# Swaps in a nanobody against a PadR family regulator

Our target is a bacterial PadR family transcriptional regulator.

Target sequence: MRRSAGYVCYEHCHSAMAKETLGEFEHQLLLAILRLGGEAYSVSLVLELEERTGREIAQAAVFIALRRLESKGLLTSRLDEHAIEETGRVRRYFKPTPEAMRRLKETRRALVRLWEGLDLARDEAS

Starting nanobody, numbered sequentially rather than by an antibody scheme: EVQLVESGGGLVQPGGSLRLSCAASGRMSELPGIAWYRQAPGKGRELVAGINDDGGKNYADSVKGRFTISRDNAKNTLYLQMNSLRPEDTAVYYCAASKFSYLGLLEEGAPGTDYWGQGTLVTVSS

Folding the sequences together gives this model.
Amino acid sequence: MRRSAGYVCYEHCHSAMAKETLGEFEHQLLLAILRLGGEAYSVSLVLELEERTGREIAQAAVFIALRRLESKGLLTSRLDEHAIEETGRVRRYFKPTPEAMRRLKETRRALVRLWEGLDLARDEAS
Amino acid sequence: EVQLVESGGGLVQPGGSLRLSCAASGRMSELPGIAWYRQAPGKGRELVAGINDDGGKNYADSVKGRFTISRDNAKNTLYLQMNSLRPEDTAVYYCAASKFSYLGLLEEGAPGTDYWGQGTLVTVSS
């Protein structure tokens, strides 16, 4: 059963509204998964994020964030039990849920509207 | 900090049995998962069998029905009973543990230290 998100959330889940918004890193992770074809594992996400943002990304932060997104129902995962030959470790692949896709679309729409009319390259103030 | 020491390897004929032991220096009950891995000459390391702290078990397809994993938290020891041994079971067998494991599977990218023993050699040869 799906309630109208507006009224049920606002009346008794103000902190649930905060939980329904994507943090910046969560947003970036979801986008990185999509850029890698819609399903990705933690090490590939570290590399993709570093390439796209130019920042060093902590492997632990990615791992923990992926598990948190899964617990929030924004990712599902599957474990590939075929061990990596060099390390003996296994890869867990993460995929966005329909709810994650809805949140991404709403966030993009809101940001596009907020960017409307802005041109930071033409800032004439000083 | 956990130290792992394997024992019980040796030379055995095809169809024979061996029992491997892994003694842990720390509390084994504090490890969420612990496992046996093996590495055959010229090959990568692979999971053989794993066990969670709740007793859940996982076996590689190649050993199902022949090998049995068990743990004794009071004795701080992990066991691998190997029956119906085959030449392809020849390998160095390692005991492994991590704070971030599932049924003994060590996930790539998990934060923290994984623990490995030095290994015990099992040779299955006529």
């Amino acid at each position: 059963m799906r309630r109208s998100a507006g009224y049920v959330c606002y009346e008794h889940c103000h902190s649930a509204m905060a939980k329904e918004t994507l943090g910046e890193f969560e947003h970036q992770l979801l986008l990185a998964i999509l850029r890698l074809g819609g399903e990705a594992y933690s090490v590939s996400l570290v590399l993709e994020l570093e390439e796209r943002t130019g920042r060093e990304i902590a492997q632990a932060a990615v791992f923990i964030a992926l598990r948190r997104l899964e617990s929030k129902g924004l990712l599902t995962s599957r474990l590939d039990e075929h061990a990596i030959e060099e390390t003996g470790r296994v890869r867990r692949y993460f995929k966005p849920t329909p709810e994650a896709m809805r949140r991404l679309k709403e966030t993009r729409r809101a940001l596009v509207r907020l960017w409307e009319g802005l041109d930071l390259a033409r800032d004439e103030a000083s | 900090e956990v130290q792992l020491v394997e024992s019980g390897g040796g030379l055995v004929q095809p169809g024979g049995s061996l029992r491997l032991s892994c003694a842990a220096s720390g509390r084994m009950s504090e490890l969420p998962g612990i496992a046996w891995y093996r590495q055959a000459p010229g090959k990568g390391r692979e999971l053989v069998a794993g066990i969670n702290d709740d007793g859940g078990k996982n076996y590689a397809d190649s050993v199902k029905g022949r090998f049995t994993i068990s743990r004794d938290n009071a004795k701080n020891t992990l066991y691998l009973q190997m029956n119906s041994l085959r030449p392809e079971d020849t390998a160095v067998y390692y005991c492994a543990a991590s704070k971030f494991s599932y049924l003994g599977l060590l996930e790539e990218g998990a934060p923290g230290t994984d623990y490995w023993g030095q290994g015990t050699l099992v040779t299955v040869s006529s």

Every structure and outcome here is a computed view of the interface, not a laboratory measurement.

## E108→Y

Computationally, the binder carrying E108→Y binds far less well than the starting design, our first reference. E108, in the CDR3 loop, lies against target V43, I84 and R91, forms a salt bridge with R91, and hydrogen-bonds through its backbone to S42 and V90. With tyrosine, no reliable pose emerges. A bulky, neutral ring probably suits neither the space nor the nearby charge, and we keep the glutamate.

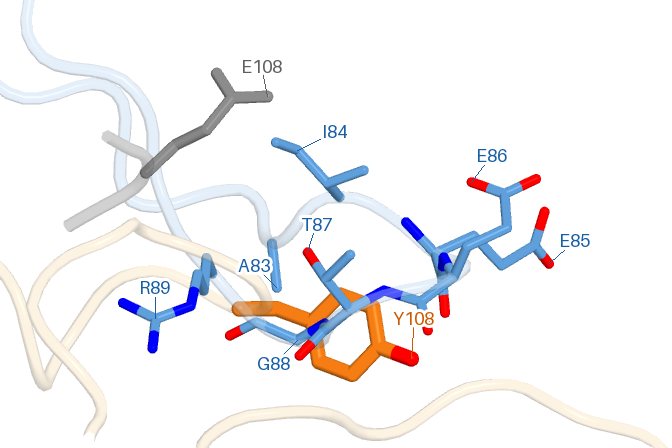
E108→Y laid onto the reference pose, with the old side chain gray, the new one orange and target residues A83 through R89 blue. Each close-up shows one of several predicted models, with close polar atoms joined by dashes; the text follows the consensus of the predictions, so the two can differ.

## L103→Y + L105→Y

The predicted effect of L103→Y + L105→Y on binding is strongly favorable. In CDR3, L103 has no lasting partner, whereas Y103 rests against target R67 and R92 and hydrogen-bonds to E70. Y105 keeps the leucine's contacts with target L79 and V90 and adds a hydrogen bond to R92.

Elsewhere, binder Y102 meets target F63, and framework R45 and L47 pair backbones with target A83 and E81. Tyrosine's ring and hydroxyl plausibly suit this partly greasy, partly charged surface, though we cannot credit either swap alone. This mutant becomes the reference.

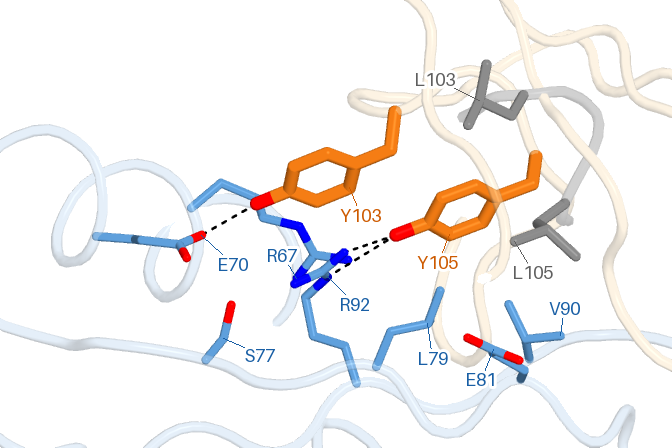
L103→Y + L105→Y among target R67, E70, L79, V90 and R92.

## F100→A + E108→D

The mutant F100→A + E108→D is classed as reducing predicted affinity. Alanine at CDR3 position 100 gives up the ring's contact with target F63. D108 holds on to target I84, V90 and R91, even forming a salt bridge with the arginine, but no longer reaches V43. Either shortened side chain could cost useful packing, and we carry neither forward.

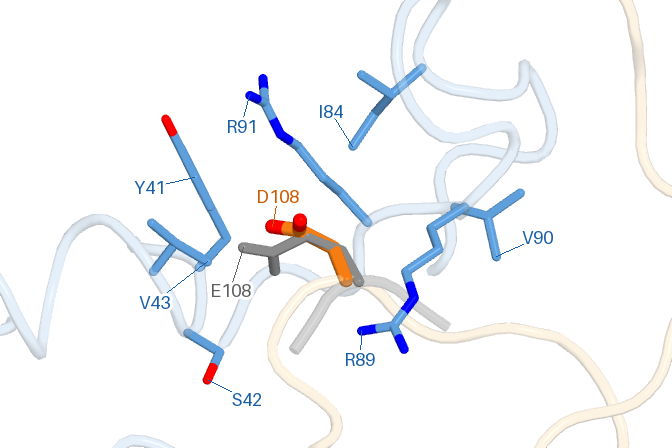
E108→D with target V43, I84, V90 and R91.

## L106→W + E107→D

Modelling places L106→W + E107→D far below the reference. In the reference, binder L106 leans on target R89 and pairs backbones with V90, while binder E107 touches target F63 and forms a salt bridge with R67. The mutant cannot be placed with confidence. The indole may be too large, or the aspartate too short to reach its partner.

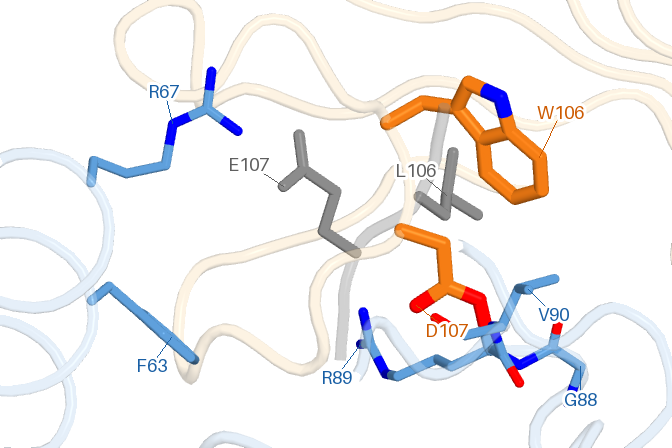
L106→W + E107→D beside target F63, R67, R89 and V90.

## G109→N + P111→N

With G109→N + P111→N, computed binding compares very unfavorably with the reference. Binder G109 only grazes target S42, Q59, F63 and R89, and binder P111 sits against target A60. The asparagines leave us without a trustworthy pose. Glycine permits unusual backbone angles and proline restricts them, so these swaps may disturb the shape of CDR3.

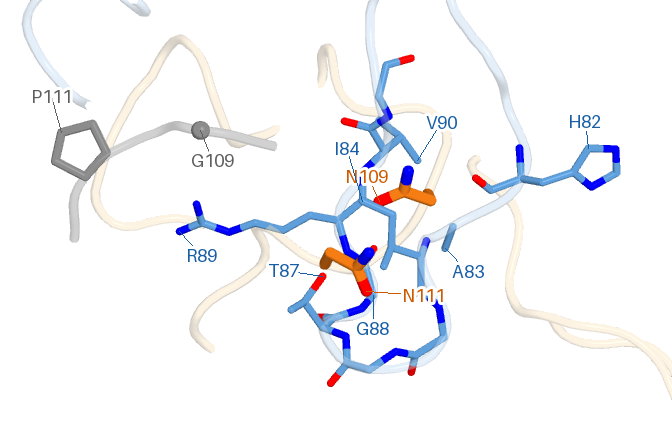
G109→N + P111→N laid onto the reference pose, with target H82 through R91.

## Y105→A

For Y105→A, the expected effect on binding is unfavorable. The tyrosine covers target L79 and V90 and hydrogen-bonds to R92; alanine merely brushes I84 and V90. The binder shifts, losing its framework backbone bonds to target E81 and A83 and its Y102 contact with target F63. Framework Y37 and L47 now find target G88 and I84. A large side chain here seems to help hold the pose, so Y105 stays.

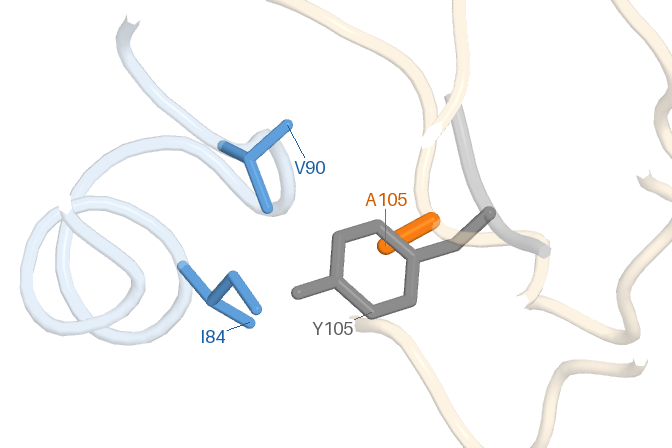
Y105→A near target I84 and V90, with the old binder laid onto the new pose.

## D114→E

The prediction classes D114→E as strongly affinity-reducing. D114, late in CDR3, forms a salt bridge with target R89. Glutamate, one carbon longer, keeps that bridge and also lies against the arginine, so the contacts do not explain the drop. We stay with aspartate.

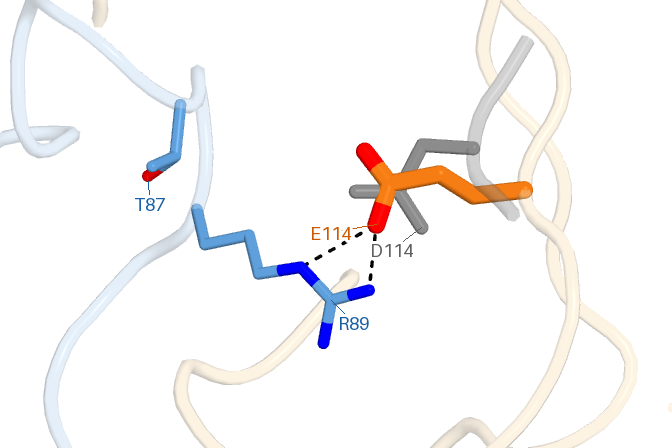
D114→E beside target T87 and R89.

## E108→D + G109→Y

E108→D + G109→Y ranks far beneath the reference in predicted binding. Binder E108 normally nestles among target V43, I84 and R91, with its neighbor G109 skimming the surface, but this mutant has no dependable pose. We have seen D108 keep a pose in another pairing, which casts suspicion on crowding by the tyrosine, although that swap is not tested alone.

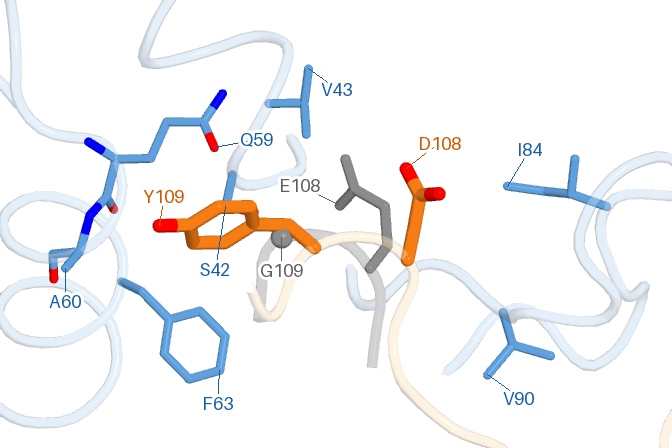
E108→D + G109→Y with target S42, V43, Q59, F63 and I84.

## Y105→M + E107→Y

Computationally, the binder with Y105→M + E107→Y fares far worse than the reference. M105 retains target L79 but loses V90 and the hydrogen bond to R92. Y107 lies against target F63, V90 and R92 and hydrogen-bonds to R92, yet cannot replace the glutamate's salt bridge with R67. The new contacts apparently do not repay the loss of the charge, the ring at 105, or both.

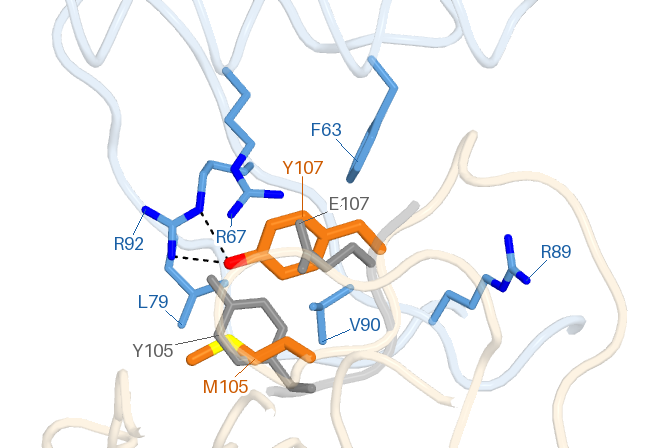
Y105→M + E107→Y among target F63, R67, L79, V90 and R92.

## Y103→E + Y105→W

The modelled effect of Y103→E + Y105→W on binding is favorable. At 103, the binder trades tyrosine's packing and its hydrogen bond to target E70 for salt bridges with target R67 and R92. W105 still covers target L79 and V90, without the hydrogen bond to R92. We can read this as a division of labor, with an acid for the arginines and a broad ring for the hydrophobic patch. Both swaps enter the reference.

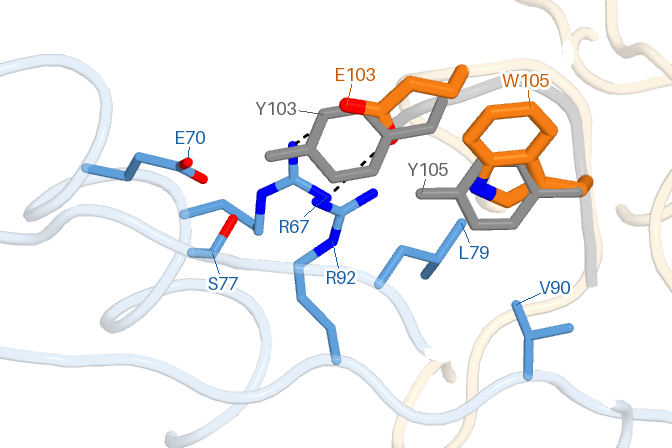
Y103→E + Y105→W with target R67, E70, L79, V90 and R92.

## W105→Y

W105→Y falls in the strongly affinity-reducing class, by prediction. Tyrosine keeps target L79 and V90 and regains its hydrogen bond to R92. However, binder E103 loses its salt bridge to that same arginine, and framework L47 no longer rests against target E81. Perhaps the hydroxyl competes with the acid for R92. This single swap shows that tryptophan is preferred when E103 is present, and we keep it.

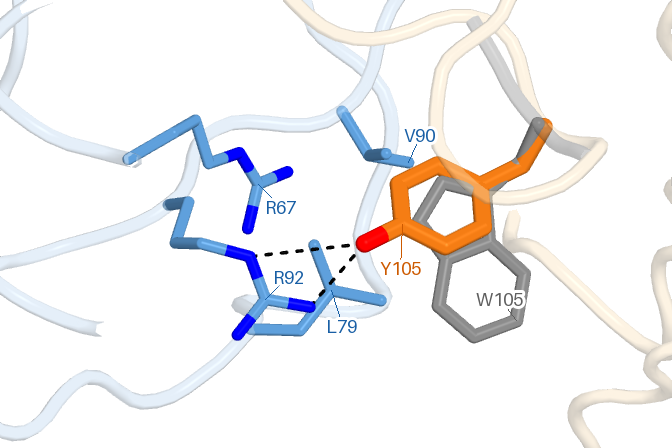
W105→Y beside target R67, L79, V90 and R92.

## S98→T

The calculation puts S98→T above the reference. Serine, near the start of CDR3, has no persistent target contact, and threonine only brushes target R89. Farther away, framework Y37 gains contact with target A83, and binder E107 with target R92. The branched side chain may steady the base of the loop, since its own contact explains little. This mutant is our new reference.

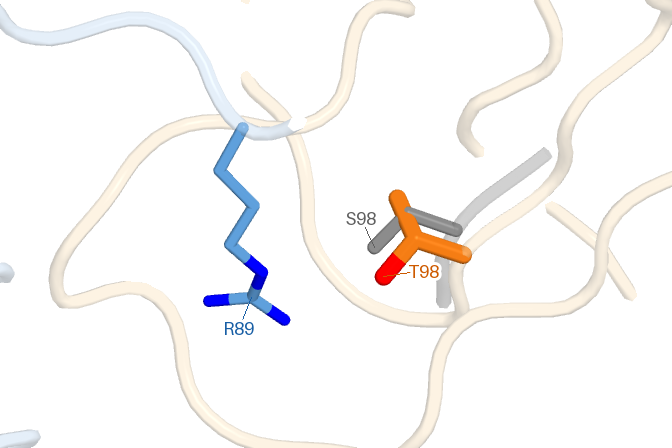
S98→T next to target R89.

## T98→S + E108→T

The binder carrying T98→S + E108→T is predicted to bind much more weakly than the reference, and its pose is uncertain. The first swap undoes the threonine near target R89. The second removes the glutamate that spans target V43 and I84 and pairs with R91. A short, neutral threonine probably cannot do that job, though both swaps may contribute.

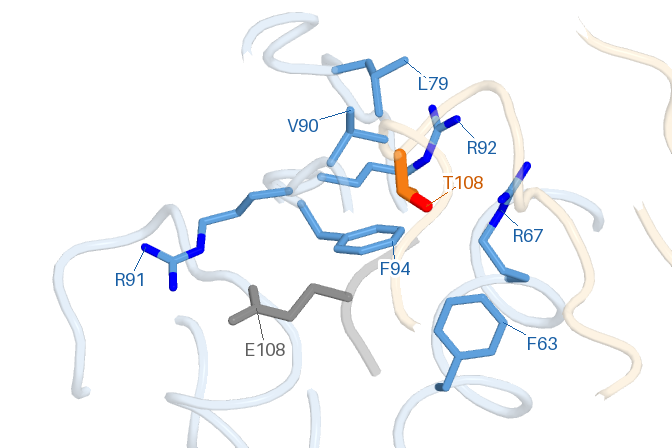
E108→T laid onto the reference pose, with target F63, R67, V90, R91 and R92.

## P111→N + G112→A

For P111→N + G112→A, the computed effect on binding is strongly unfavorable. In the reference, binder P111 touches target A60, and the backbone of binder G112 hydrogen-bonds to target R89. The mutant yields no convincing placement. Again we may be disturbing a turn built from proline and glycine, but P111→N never appears alone, so we cannot assign the blame.

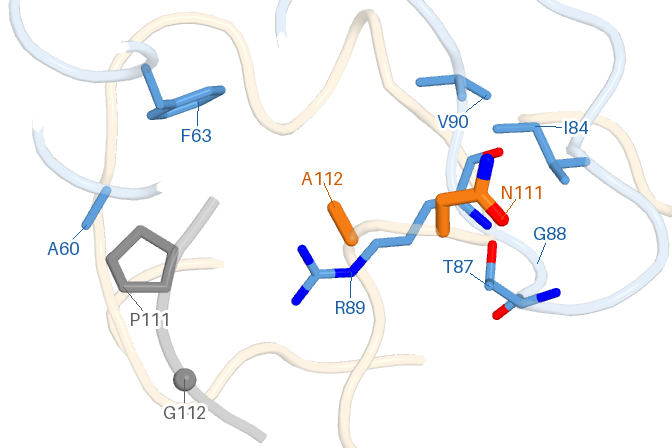
P111→N + G112→A laid onto the reference pose, with target A60, F63 and R89.

## E103→I + E108→W

We class E103→I + E108→W as sharply lowering predicted affinity. Both original glutamates face target arginines: binder E103 pairs with R67 and R92, and binder E108 with R91. Their hydrophobic replacements give no settled pose, plausibly because those positive charges lose partners, and the indole may also be hard to accommodate.

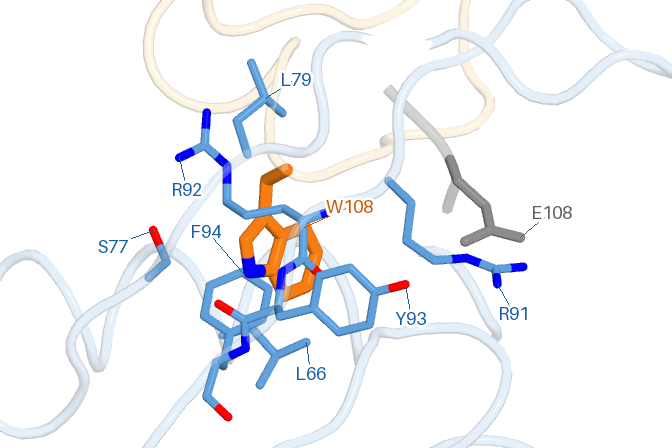
E108→W laid onto the reference pose, with target L79, R91, R92 and F94.

## Y102→S + W105→P

Modelling ranks Y102→S + W105→P far under the reference. In CDR3, Y102 lies across target F63 and R67, and serine holds neither. P105 still touches target L79, as tryptophan does, but binder L106 and E107 lose their packing against target R89 and F63, respectively. Removing the rings likely thins the interface, and proline may also bend the loop.

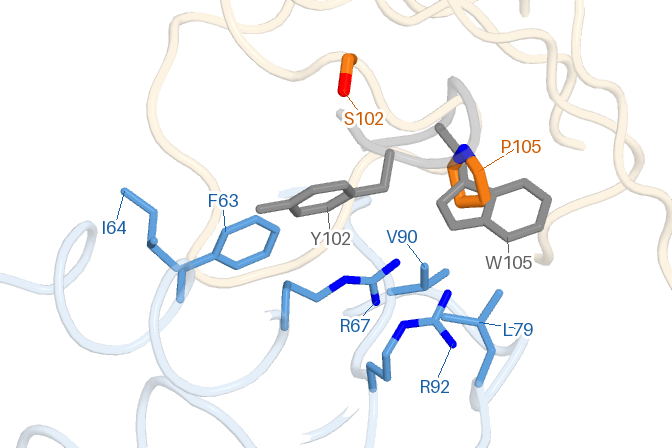
Y102→S + W105→P among target F63, R67, L79 and V90.

## E103→L

In the computation, the binder with E103→L compares very poorly with the reference. Leucine finds target F63 but gives up the salt bridges to R67 and R92. Binder Y37, R45 and F100 also lose contacts with target A83, E85 and F63, respectively. This swap stands alone, so we can infer that these arginines want a polar partner here, which leucine cannot supply.

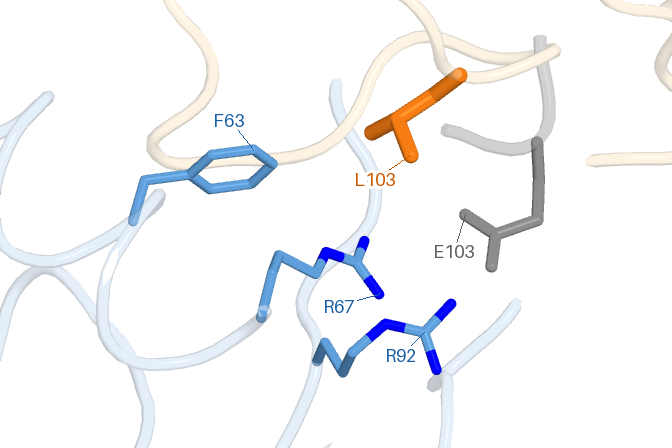
E103→L beside target F63, R67 and R92.

## L103→E + L105→W + S98→T: the swaps carried forward

Our best design overall carries L103→E + L105→W + S98→T. It is predicted to bind far better than the start, with a confidently modelled interface.

Final sequence: EVQLVESGGGLVQPGGSLRLSCAASGRMSELPGIAWYRQAPGKGRELVAGINDDGGKNYADSVKGRFTISRDNAKNTLYLQMNSLRPEDTAVYYCAATKFSYEGWLEEGAPGTDYWGQGTLVTVSS

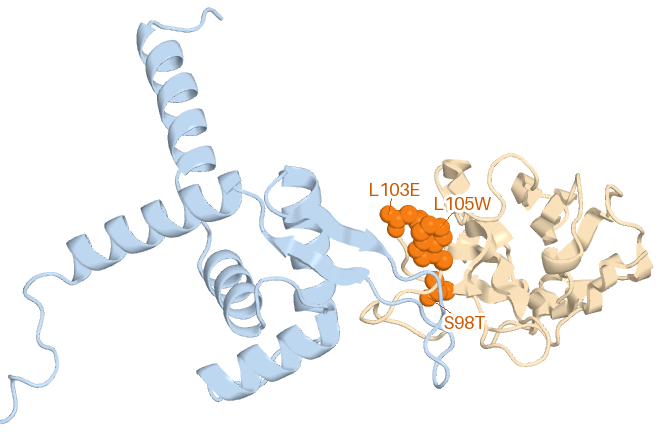
The whole final complex, with the target pale blue, the binder pale orange and side chains that differ from the start as orange spheres.

So what does this target want? The predictions favor an acidic CDR3 facing its arginines: binder E103 and E107 for target R67 and R92, binder E108 for target R91, and binder D114 for target R89. Length matters as well as charge, since glutamate is a poor substitute at 114.

They also favor rings over the hydrophobic patches, with binder F100 and Y102 around target F63, and tryptophan at 105, alongside E103, over target L79. Threonine is preferred to serine at 98. The backbones of binder L106 and E108 bond to target V90, while framework R45 and L47 pair with the target loop at A83 and E81.

The predictions argue against putting hydrophobic or bulky residues in place of the acids, or trimming the rings. They also favor leaving binder G109, P111 and G112 alone, probably to preserve the loop's shape, although that evidence comes only from paired swaps.